# Shaping a helical minibinder against a sigma-70 region 4 protein

One leucine on the target meets three aromatic side chains of the starting binder, a tyrosine and two phenylalanines. It lies on a helical surface of an RNA polymerase sigma-70 region 4 domain-containing protein from Acidimicrobiia, against which the 64-residue binder lays two helices joined by a loop. The structures and outcomes described here come from a structural model: they are plausible predictions, unverified by experiment.

Target sequence: MTAIDDPTARLVQALSDLEAAAQANVQRTRELQRRARALSRSLQAGKNIVDLVTSEEPPRMVELVTSNMAALETTGAEFRAAEALALRAEGLTIEAIADLFGVTRQRISALLKQKAAEPS

Starting binder sequence: SDDEEIEALEKMMELAEEAYEDFIKSVGGNEKLRRKFEEQLKGTKEVLRFLIKLVKIRKEKRES

Computed backbone of the complex, before any changes:
Amino acid sequence: MTAIDDPTARLVQALSDLEAAAQANVQRTRELQRRARALSRSLQAGKNIVDLVTSEEPPRMVELVTSNMAALETTGAEFRAAEALALRAEGLTIEAIADLFGVTRQRISALLKQKAAEPS
Amino acid sequence: SDDEEIEALEKMMELAEEAYEDFIKSVGGNEKLRRKFEEQLKGTKEVLRFLIKLVKIRKEKRES
């Protein structure tokens, strides 16, 4: 039996991946803030707003926000699914898991169904 | 349009708030991870508010 088939091992891996993504996302957030502060200073110094916006080098600030959200969505979805699977393996009902997650039972059932369809 | 861009940025802020607050709850007592998500949310909102302000200034100049 591989580690991917073990709910606990899968949850540990998913948490590790989420932590790594969170670390990378913090760095992108700090870059976002540095760029925003630099633009704010340029605007206060009287520079033309159209020139400032059109000269923004890629990746643009919106793209950095979008990248952070995508990384969170990807690693977070796996973490939530791995957590739900681990709780199910511990004997919690779908209703109890839904209450813990603050989501509908249908959403928990879909999470569990999605992972069951892709066994290791 | 400028109005469509403002609406998109406002929607992005709502989505970020929902996503990060959900993860802050999900990680519970993992204080290091929680603080990373809190820093990300705070910084993201700061930047999005600035971008919205920037687009509004551009809109006002185009309409004057």

That leucine is the target's Leu72, and the rings belong to the binder's Tyr20, Phe23 and Phe37. Mutations are always in the binder, and each variant is built on the best design so far and compared with it.

## Around Leu72 and along the binder's second helix

The first variant has valine in place of Tyr20, which rests on the target's Leu72, and glutamine in place of Phe50, which covers its Ala36, Leu39 and Ser40. If both mutations go ahead, the starting design is predicted to remain the better binder by far. The model finds no reliable bound arrangement. Two rings leave largely nonpolar patches at once, and either loss could be responsible.

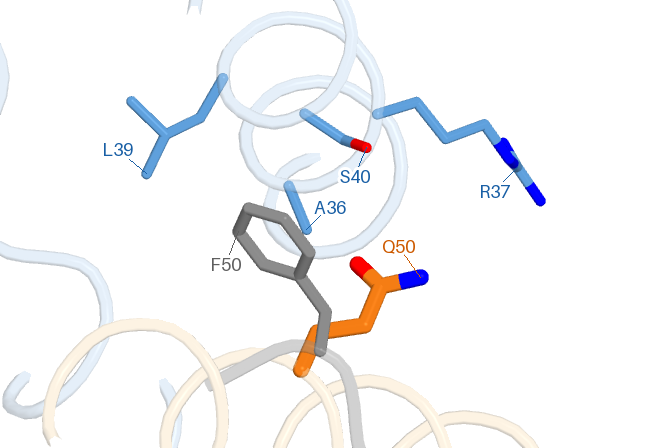
Glutamine in place of Phe50 near target Ala36, Leu39 and Ser40, with the old side chain gray, the new one orange and target residues blue. Throughout, dashed lines are the polar contacts of just the one model drawn; the description keeps to bonds found in a majority of the models.

Next comes asparagine in place of Gln40, with alanine in place of Leu51. Gln40 hydrogen bonds to the target's Asn25 and Ala22 backbone and lies against Val26, while Leu51 touches the target's Met61. With these in place, predicted binding is much weaker, and the complex is too uncertain to interpret. Asparagine has a shorter reach than glutamine and alanine removes most of a hydrophobic side chain, but their effects cannot be separated.

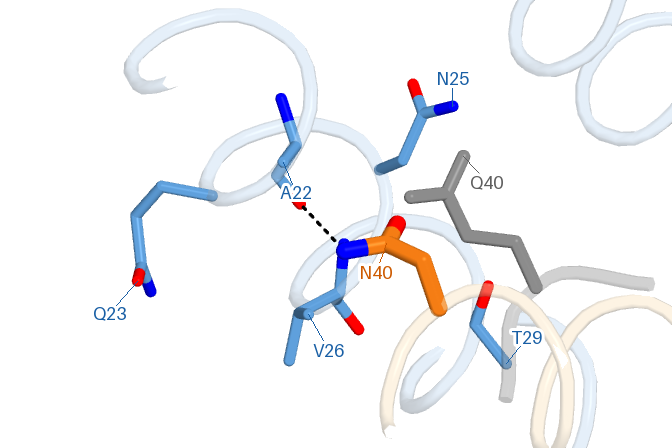
Asparagine in place of Gln40, near target Ala22, Asn25 and Val26.

Another variant puts isoleucine in place of Phe50, over the target's Ala36, Leu39 and Ser40, and tyrosine in place of Lys53, which has no stable partner. Should the binder carry both, its affinity is expected to rise. Ile50 sits on the target's Ala36 and Arg37, and Tyr53 reaches its Leu43. The binder's Glu46 also gains a salt bridge to target Arg37, and its Val47 a contact with target Ala36. A smaller hydrophobe may let the helix settle while the ring covers new surface. Both mutations are carried forward.

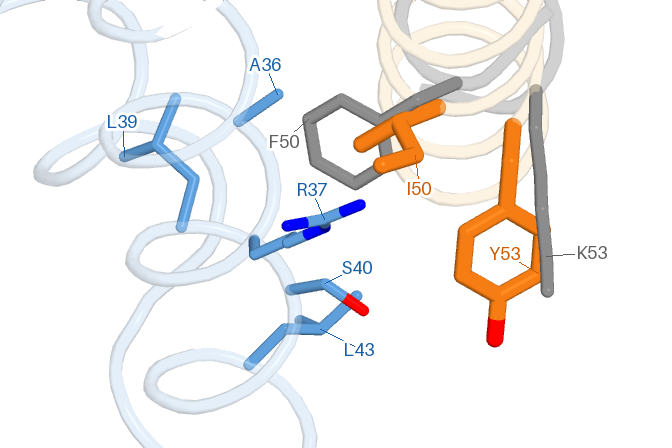
Isoleucine in place of Phe50 and tyrosine in place of Lys53, near target Ala36, Arg37 and Leu43.

Leucine in place of Phe37 is then paired with methionine in place of Glu46. Phe37 spans the target's Leu18 and Leu72; Glu46 hydrogen bonds to its Gln33 and pairs with Arg37. Once evaluated, this binder is predicted to bind far more weakly than the best design so far, with no dependable placement. Leucine may be too short to bridge the two target helices, and methionine cannot form a salt bridge.

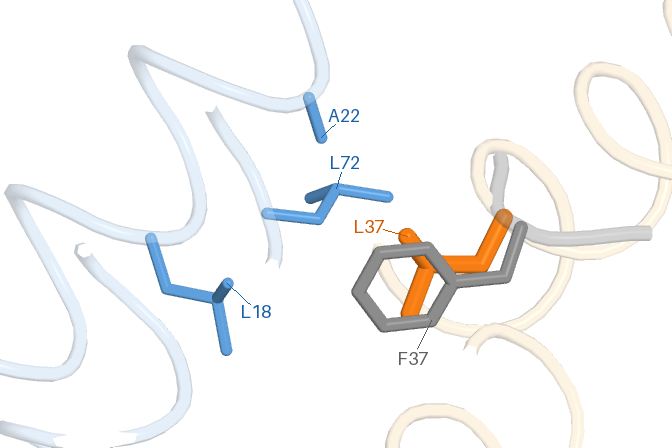
Leucine in place of Phe37, near target Leu18, Ala22 and Leu72.

The next variant has methionine in place of Phe23, which lies on the target's Leu72 and Gly76, and aspartate in place of Val47, which nestles against its Leu32, Gln33 and Ala36. The model flags a possible large loss of affinity and cannot settle on a complex. Burying a carboxylate beside nonpolar residues is usually costly, and a flexible methionine may cover the glycine less well than a flat ring.

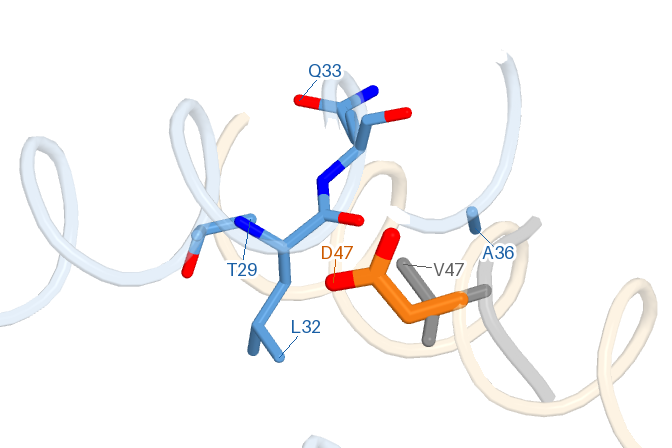
Aspartate in place of Val47 near target Leu32, Gln33 and Ala36, with the variant overlaid on the earlier design's pose.

Aspartate in place of Phe37 comes with glycine in place of Arg58. The phenylalanine touches the target's Leu18 and Leu72, and the arginine its Val50. In simulations, this variant binds much less favorably, and no convincing complex emerges. A charge between two leucines is a likely liability, though glycine could also loosen the end of the binder's helix.

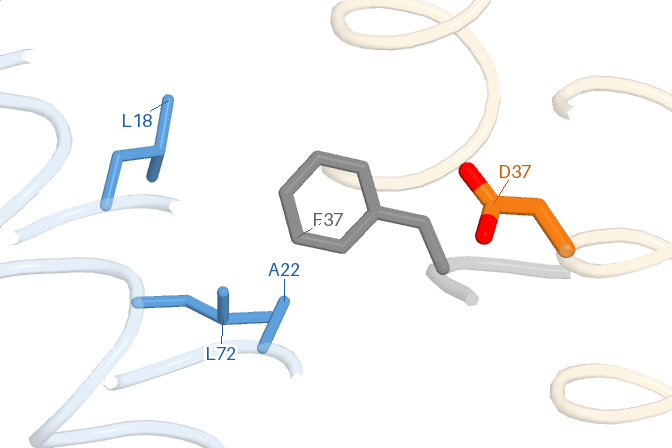
Aspartate in place of Phe37, near target Leu18, Ala22 and Leu72.

## The binder's first helix, its loop and their neighbors

Now arginine goes in place of Ala19, which only grazes the target's Met69, and tyrosine in place of Asn30, a loop residue that skims its Leu15 and Glu19. If the pair goes ahead, the best design so far is predicted to be outperformed. Arg19 lies along the target's Met69 and forms a salt bridge with Glu73, while Tyr30 contacts its Leu15 and Phe79. Nearby, the binder's Val27 reaches target Phe79, its Leu15 and Tyr20 gain target Met69, and its Ala16 and Tyr20 let go of target Met69 and Leu72, respectively. Longer side chains probably help by engaging underused surface, though the credit is shared. Both mutations are carried forward.

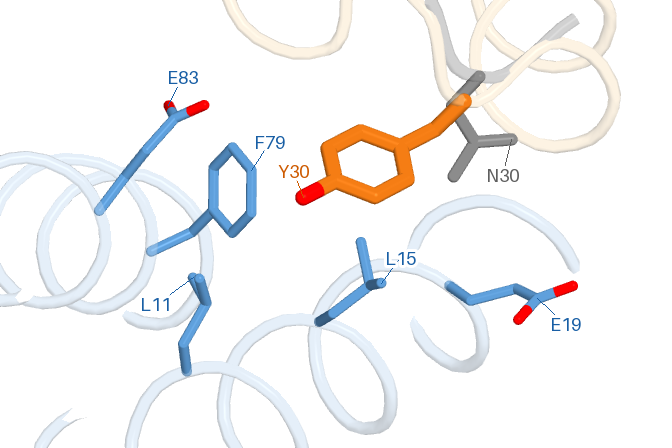
Tyrosine in place of Asn30, near target Leu15, Glu19 and Phe79.

Tryptophan in place of Glu5, which has no lasting target contact, is combined with alanine in place of Gln40, the hydrogen-bonding partner of the target's Ala22 and Asn25. With these in place, predicted binding is about the same. Trp5 lands on the target's Pro59 and Val62, and Ala40 makes only glancing contact. The binder's Tyr20 now hydrogen bonds to target Asn25, perhaps standing in for the glutamine. Neither mutation is kept.

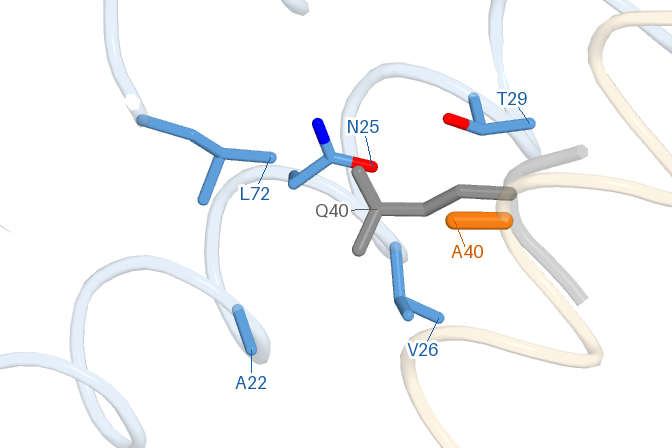
Alanine in place of Gln40, near target Ala22, Asn25 and Val26.

Tryptophan in place of the unengaged Glu5 appears again, with glutamate in place of Ser26, which brushes the target's Phe79 and Glu83. Should the binder carry these, its affinity is expected to hold steady. Trp5 covers the target's Pro58, Pro59 and Val62, and Glu26 forms a salt bridge with Arg80. The added contacts do not explain the flat result, although exposed salt bridges often contribute little. The best design so far stands.

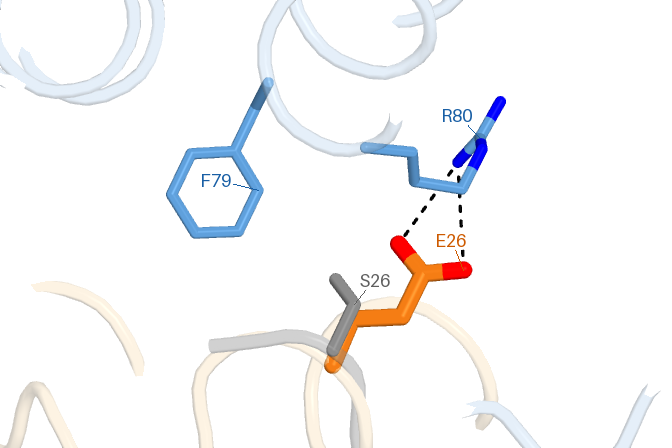
Glutamate in place of Ser26, near target Phe79 and Arg80.

The same tryptophan in place of Glu5 next accompanies alanine in place of Met12, which packs against the target's Val62 and Val65. The computed verdict is much weaker binding. Ala12 reaches neither valine, Trp5 touches only target Pro59, and the binder's Phe23 and Tyr30 lose target Gly76 and Phe79, respectively. Since the tryptophan is tolerated in two other pairings, removing the methionine is the likelier cause.

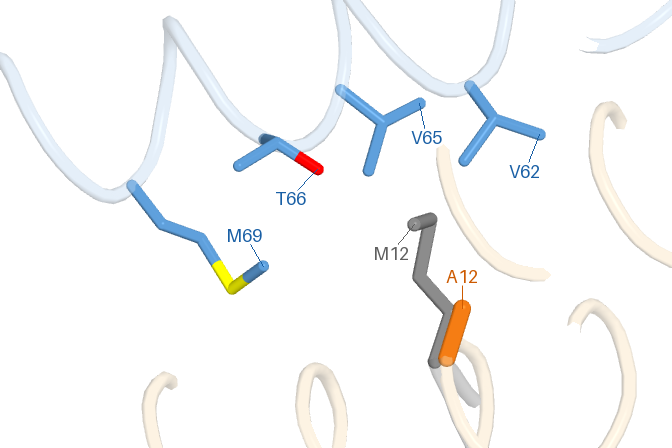
Alanine in place of Met12, near target Val62 and Val65.

## The face opposite the target's first helix

Here arginine goes in place of Lys36 and alanine in place of Ile57. Lys36 lies across the target's Ala22 and Val26, pairs with Glu19 and hydrogen bonds to Gln23; Ile57 touches the target's Leu43 and Ile49. The prediction warns of a possible steep drop in affinity, without a trustworthy structure. Arginine preserves the charge but has a bulkier tip, while alanine gives up hydrophobic contact at the helix's far end. Either could matter.

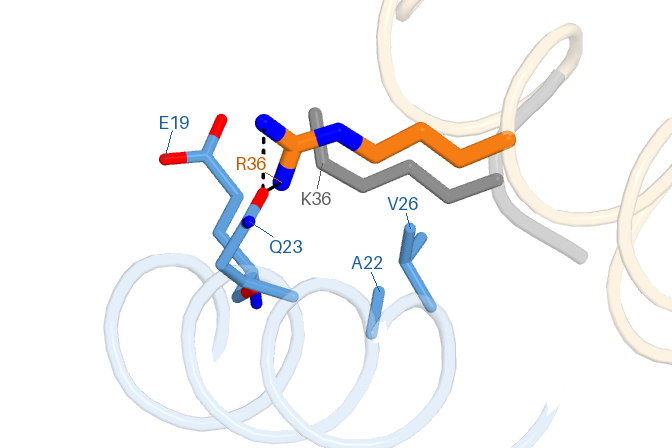
Arginine in place of Lys36, near target Glu19, Ala22, Gln23 and Val26.

Alanine in place of Lys32, which barely reaches the target's Glu19, is paired with tryptophan in place of Val47, set against its Leu32, Gln33 and Ala36. The simulated variant binds far less favorably and has no well-defined position on the target. Crowding is a reasonable guess, since tryptophan is much larger than the valine that fits here.

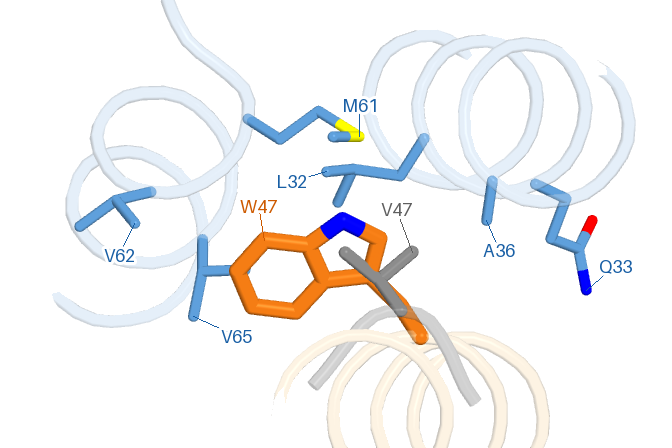
Tryptophan in place of Val47, near target Leu32, Gln33 and Ala36.

The following variant has leucine in place of Phe23, on the target's Leu72 and Gly76, and isoleucine in place of Glu46, the partner of its Gln33 and Arg37. If these go ahead, the best design so far is predicted to stay well in front. Leu23 keeps both contacts and adds target Leu18, but Ile46 merely grazes target Ala36. The binder's Arg19 and Tyr20 lose their packing on target Met69, and its Tyr30 leaves target Phe79. The lost polar bonds, a shift in the first helix, or both may be responsible.

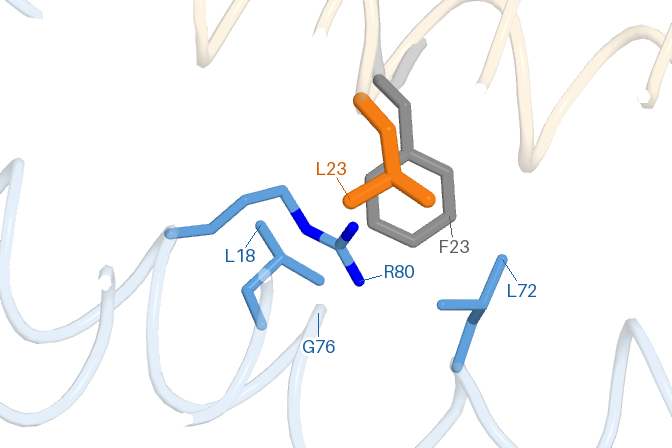
Leucine in place of Phe23, near target Leu18, Leu72 and Gly76.

Isoleucine in place of Leu33, which touches the target's Leu18 and Glu19, comes with leucine in place of Lys36, which bonds to its Glu19 and Gln23 and covers Ala22 and Val26. With both in place, modelled binding is essentially unchanged. Ile33 retains the leucine's contacts. Leu36 loses the salt bridge and hydrogen bond but still lies on the target's Ala22, Gln23 and Val26, suggesting that packing is much of what the lysine supplies. The pair is not adopted.

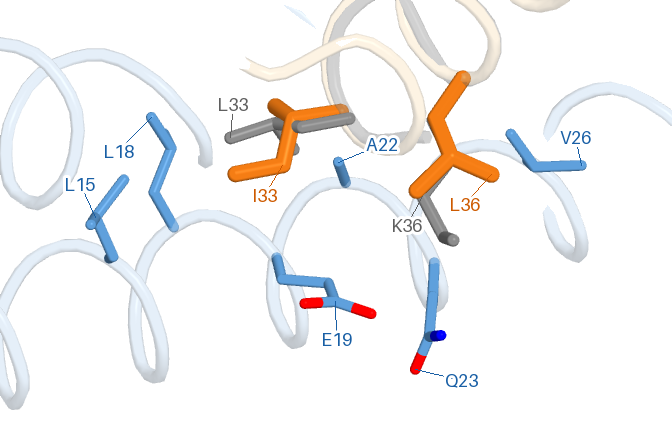
Leucine in place of Lys36 and isoleucine in place of Leu33, near target Leu18, Glu19, Ala22 and Val26.

Next, glutamate goes in place of Leu33, beside the target's Leu18 and Glu19, and glutamine in place of Glu39, which forms a salt bridge with its Arg30. Should the binder carry these, its predicted affinity falls sharply, and its placement becomes uncertain. Glu33 would bring a negative charge close to the target's Glu19, while Gln39 removes an attraction, so both plausibly hurt.

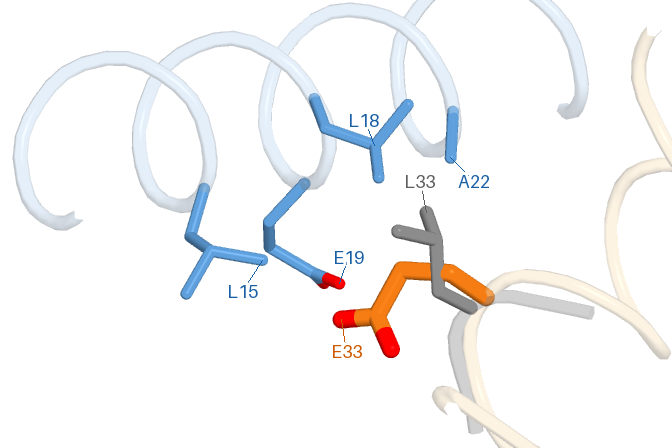
Glutamate in place of Leu33, near target Leu18 and Glu19.

Leucine in place of Ala16, in faint contact with the target's Met69, is tested with histidine in place of Glu39, the partner of its Arg30. This binder is computed to bind much more weakly, and no reliable complex forms in the model. The Arg30 salt bridge is again removed, though a leucine might also crowd the space that alanine occupies.

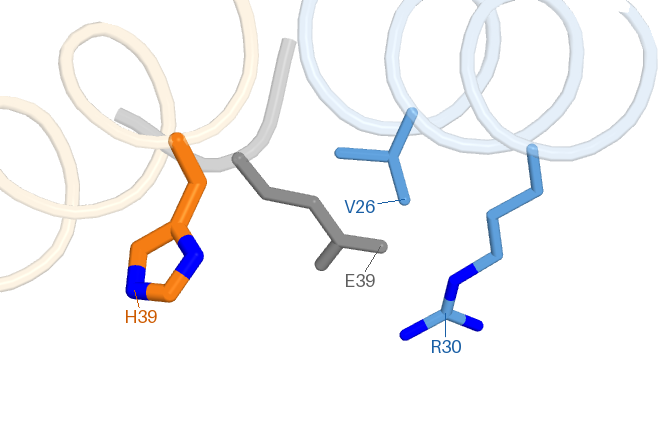
Histidine in place of Glu39, near target Val26 and Arg30.

## Contacts across both binder helices

Glutamate in place of Arg19 is joined by methionine in place of Leu33. Arg19 rests on the target's Met69 and pairs with Glu73; Leu33 touches the target's Leu18 and Glu19. The model signals a possible large loss of affinity. Met33 keeps those contacts and adds target Leu15, whereas the binder's new Glu19 only skims target Met69 and Arg80. Reversing the charge near target Glu73 seems the more likely cause.

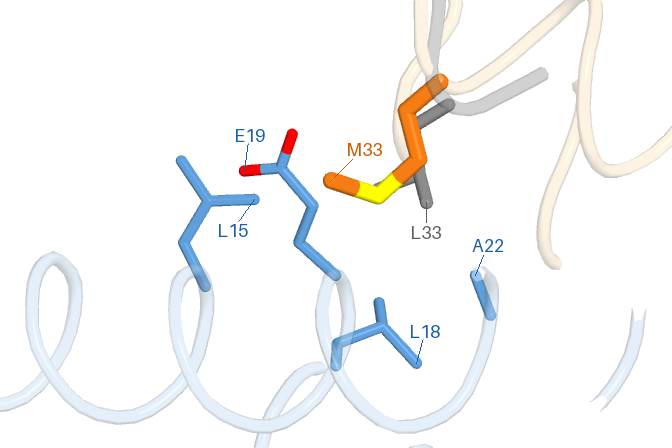
Methionine in place of Leu33, near target Leu15, Leu18 and Glu19.

Alanine in place of Gln40, which bonds to the target's Ala22 and Asn25, returns with leucine in place of Arg58, now just brushing the target's Ile49, Val50 and Val53. In simulations, the variant binds about as favorably as the best design so far. Leu58 packs against target Ile49 and Val53, Ala40 hardly engages, and the binder's Tyr20 again hydrogen bonds to target Asn25. Gln40 thus looks replaceable, at least in these pairings, but neither mutation is kept.

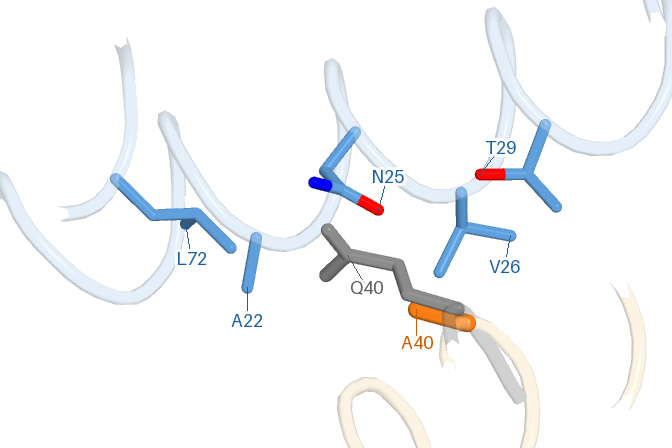
Alanine in place of Gln40, near target Asn25, Val26 and Thr29.

Asparagine in place of Val47, against the target's Leu32, Gln33 and Ala36, is combined with leucine in place of Ile50, on its Ala36 and Arg37. If these go ahead, the best design so far is predicted to remain far superior. The variant has no credible bound structure. A polar amide probably suits the valine's nonpolar niche poorly, though leucine's different branching may contribute.

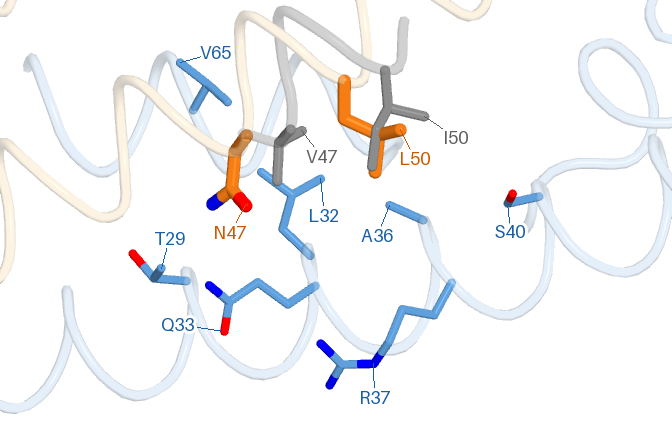
Asparagine in place of Val47 and leucine in place of Ile50, near target Leu32, Ala36 and Arg37.

## What the target wants from a binder

The best design overall has arginine in place of Ala19, tyrosine in place of Asn30, isoleucine in place of Phe50 and tyrosine in place of Lys53. It is predicted to bind far better than the starting design, with a confidently modelled interface.

Final binder sequence: SDDEEIEALEKMMELAEERYEDFIKSVGGYEKLRRKFEEQLKGTKEVLRILIYLVKIRKEKRES

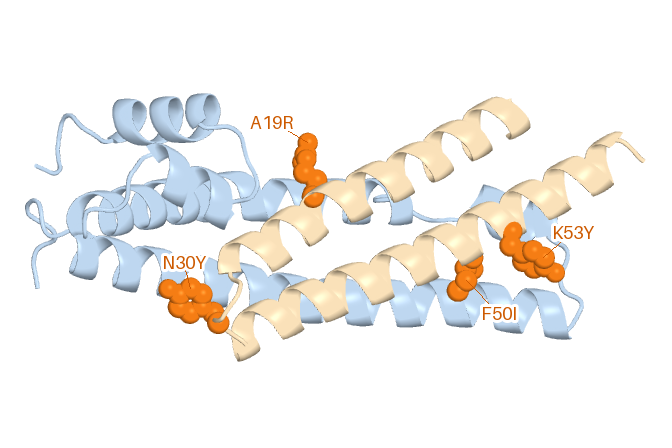
The final complex, with the target pale blue, the binder pale orange and the side chains that differ from the start as orange spheres.

The predictions favor a long hydrophobic contact surface. In the binder, that means Phe23 and Phe37 around target Leu72, Met12 on target Val62 and Val65, leucine or isoleucine at position 33, and a compact Val47 against target Leu32 and Ala36. The binder's Ile50, Tyr53 and Ile57, with Leu51 and Leu54, continue the surface at one end, and Tyr30 extends it to target Leu15 and Phe79 at the other. Because the mutations come in pairs, these individual preferences remain inferences.

Along the edges, the predictions favor complementary charges: binder Arg19 for target Glu73, Glu39 for target Arg30, and Glu46 for target Arg37. Binder positions 5, 26, 36, 40 and 58 appear to allow some variation, although extra contacts there bring no clear predicted gain. The model argues against acidic residues at binder positions 19, 33 and 37, polar or bulky ones at 47, and trimming Met12, Leu51 or Ile57 to alanine.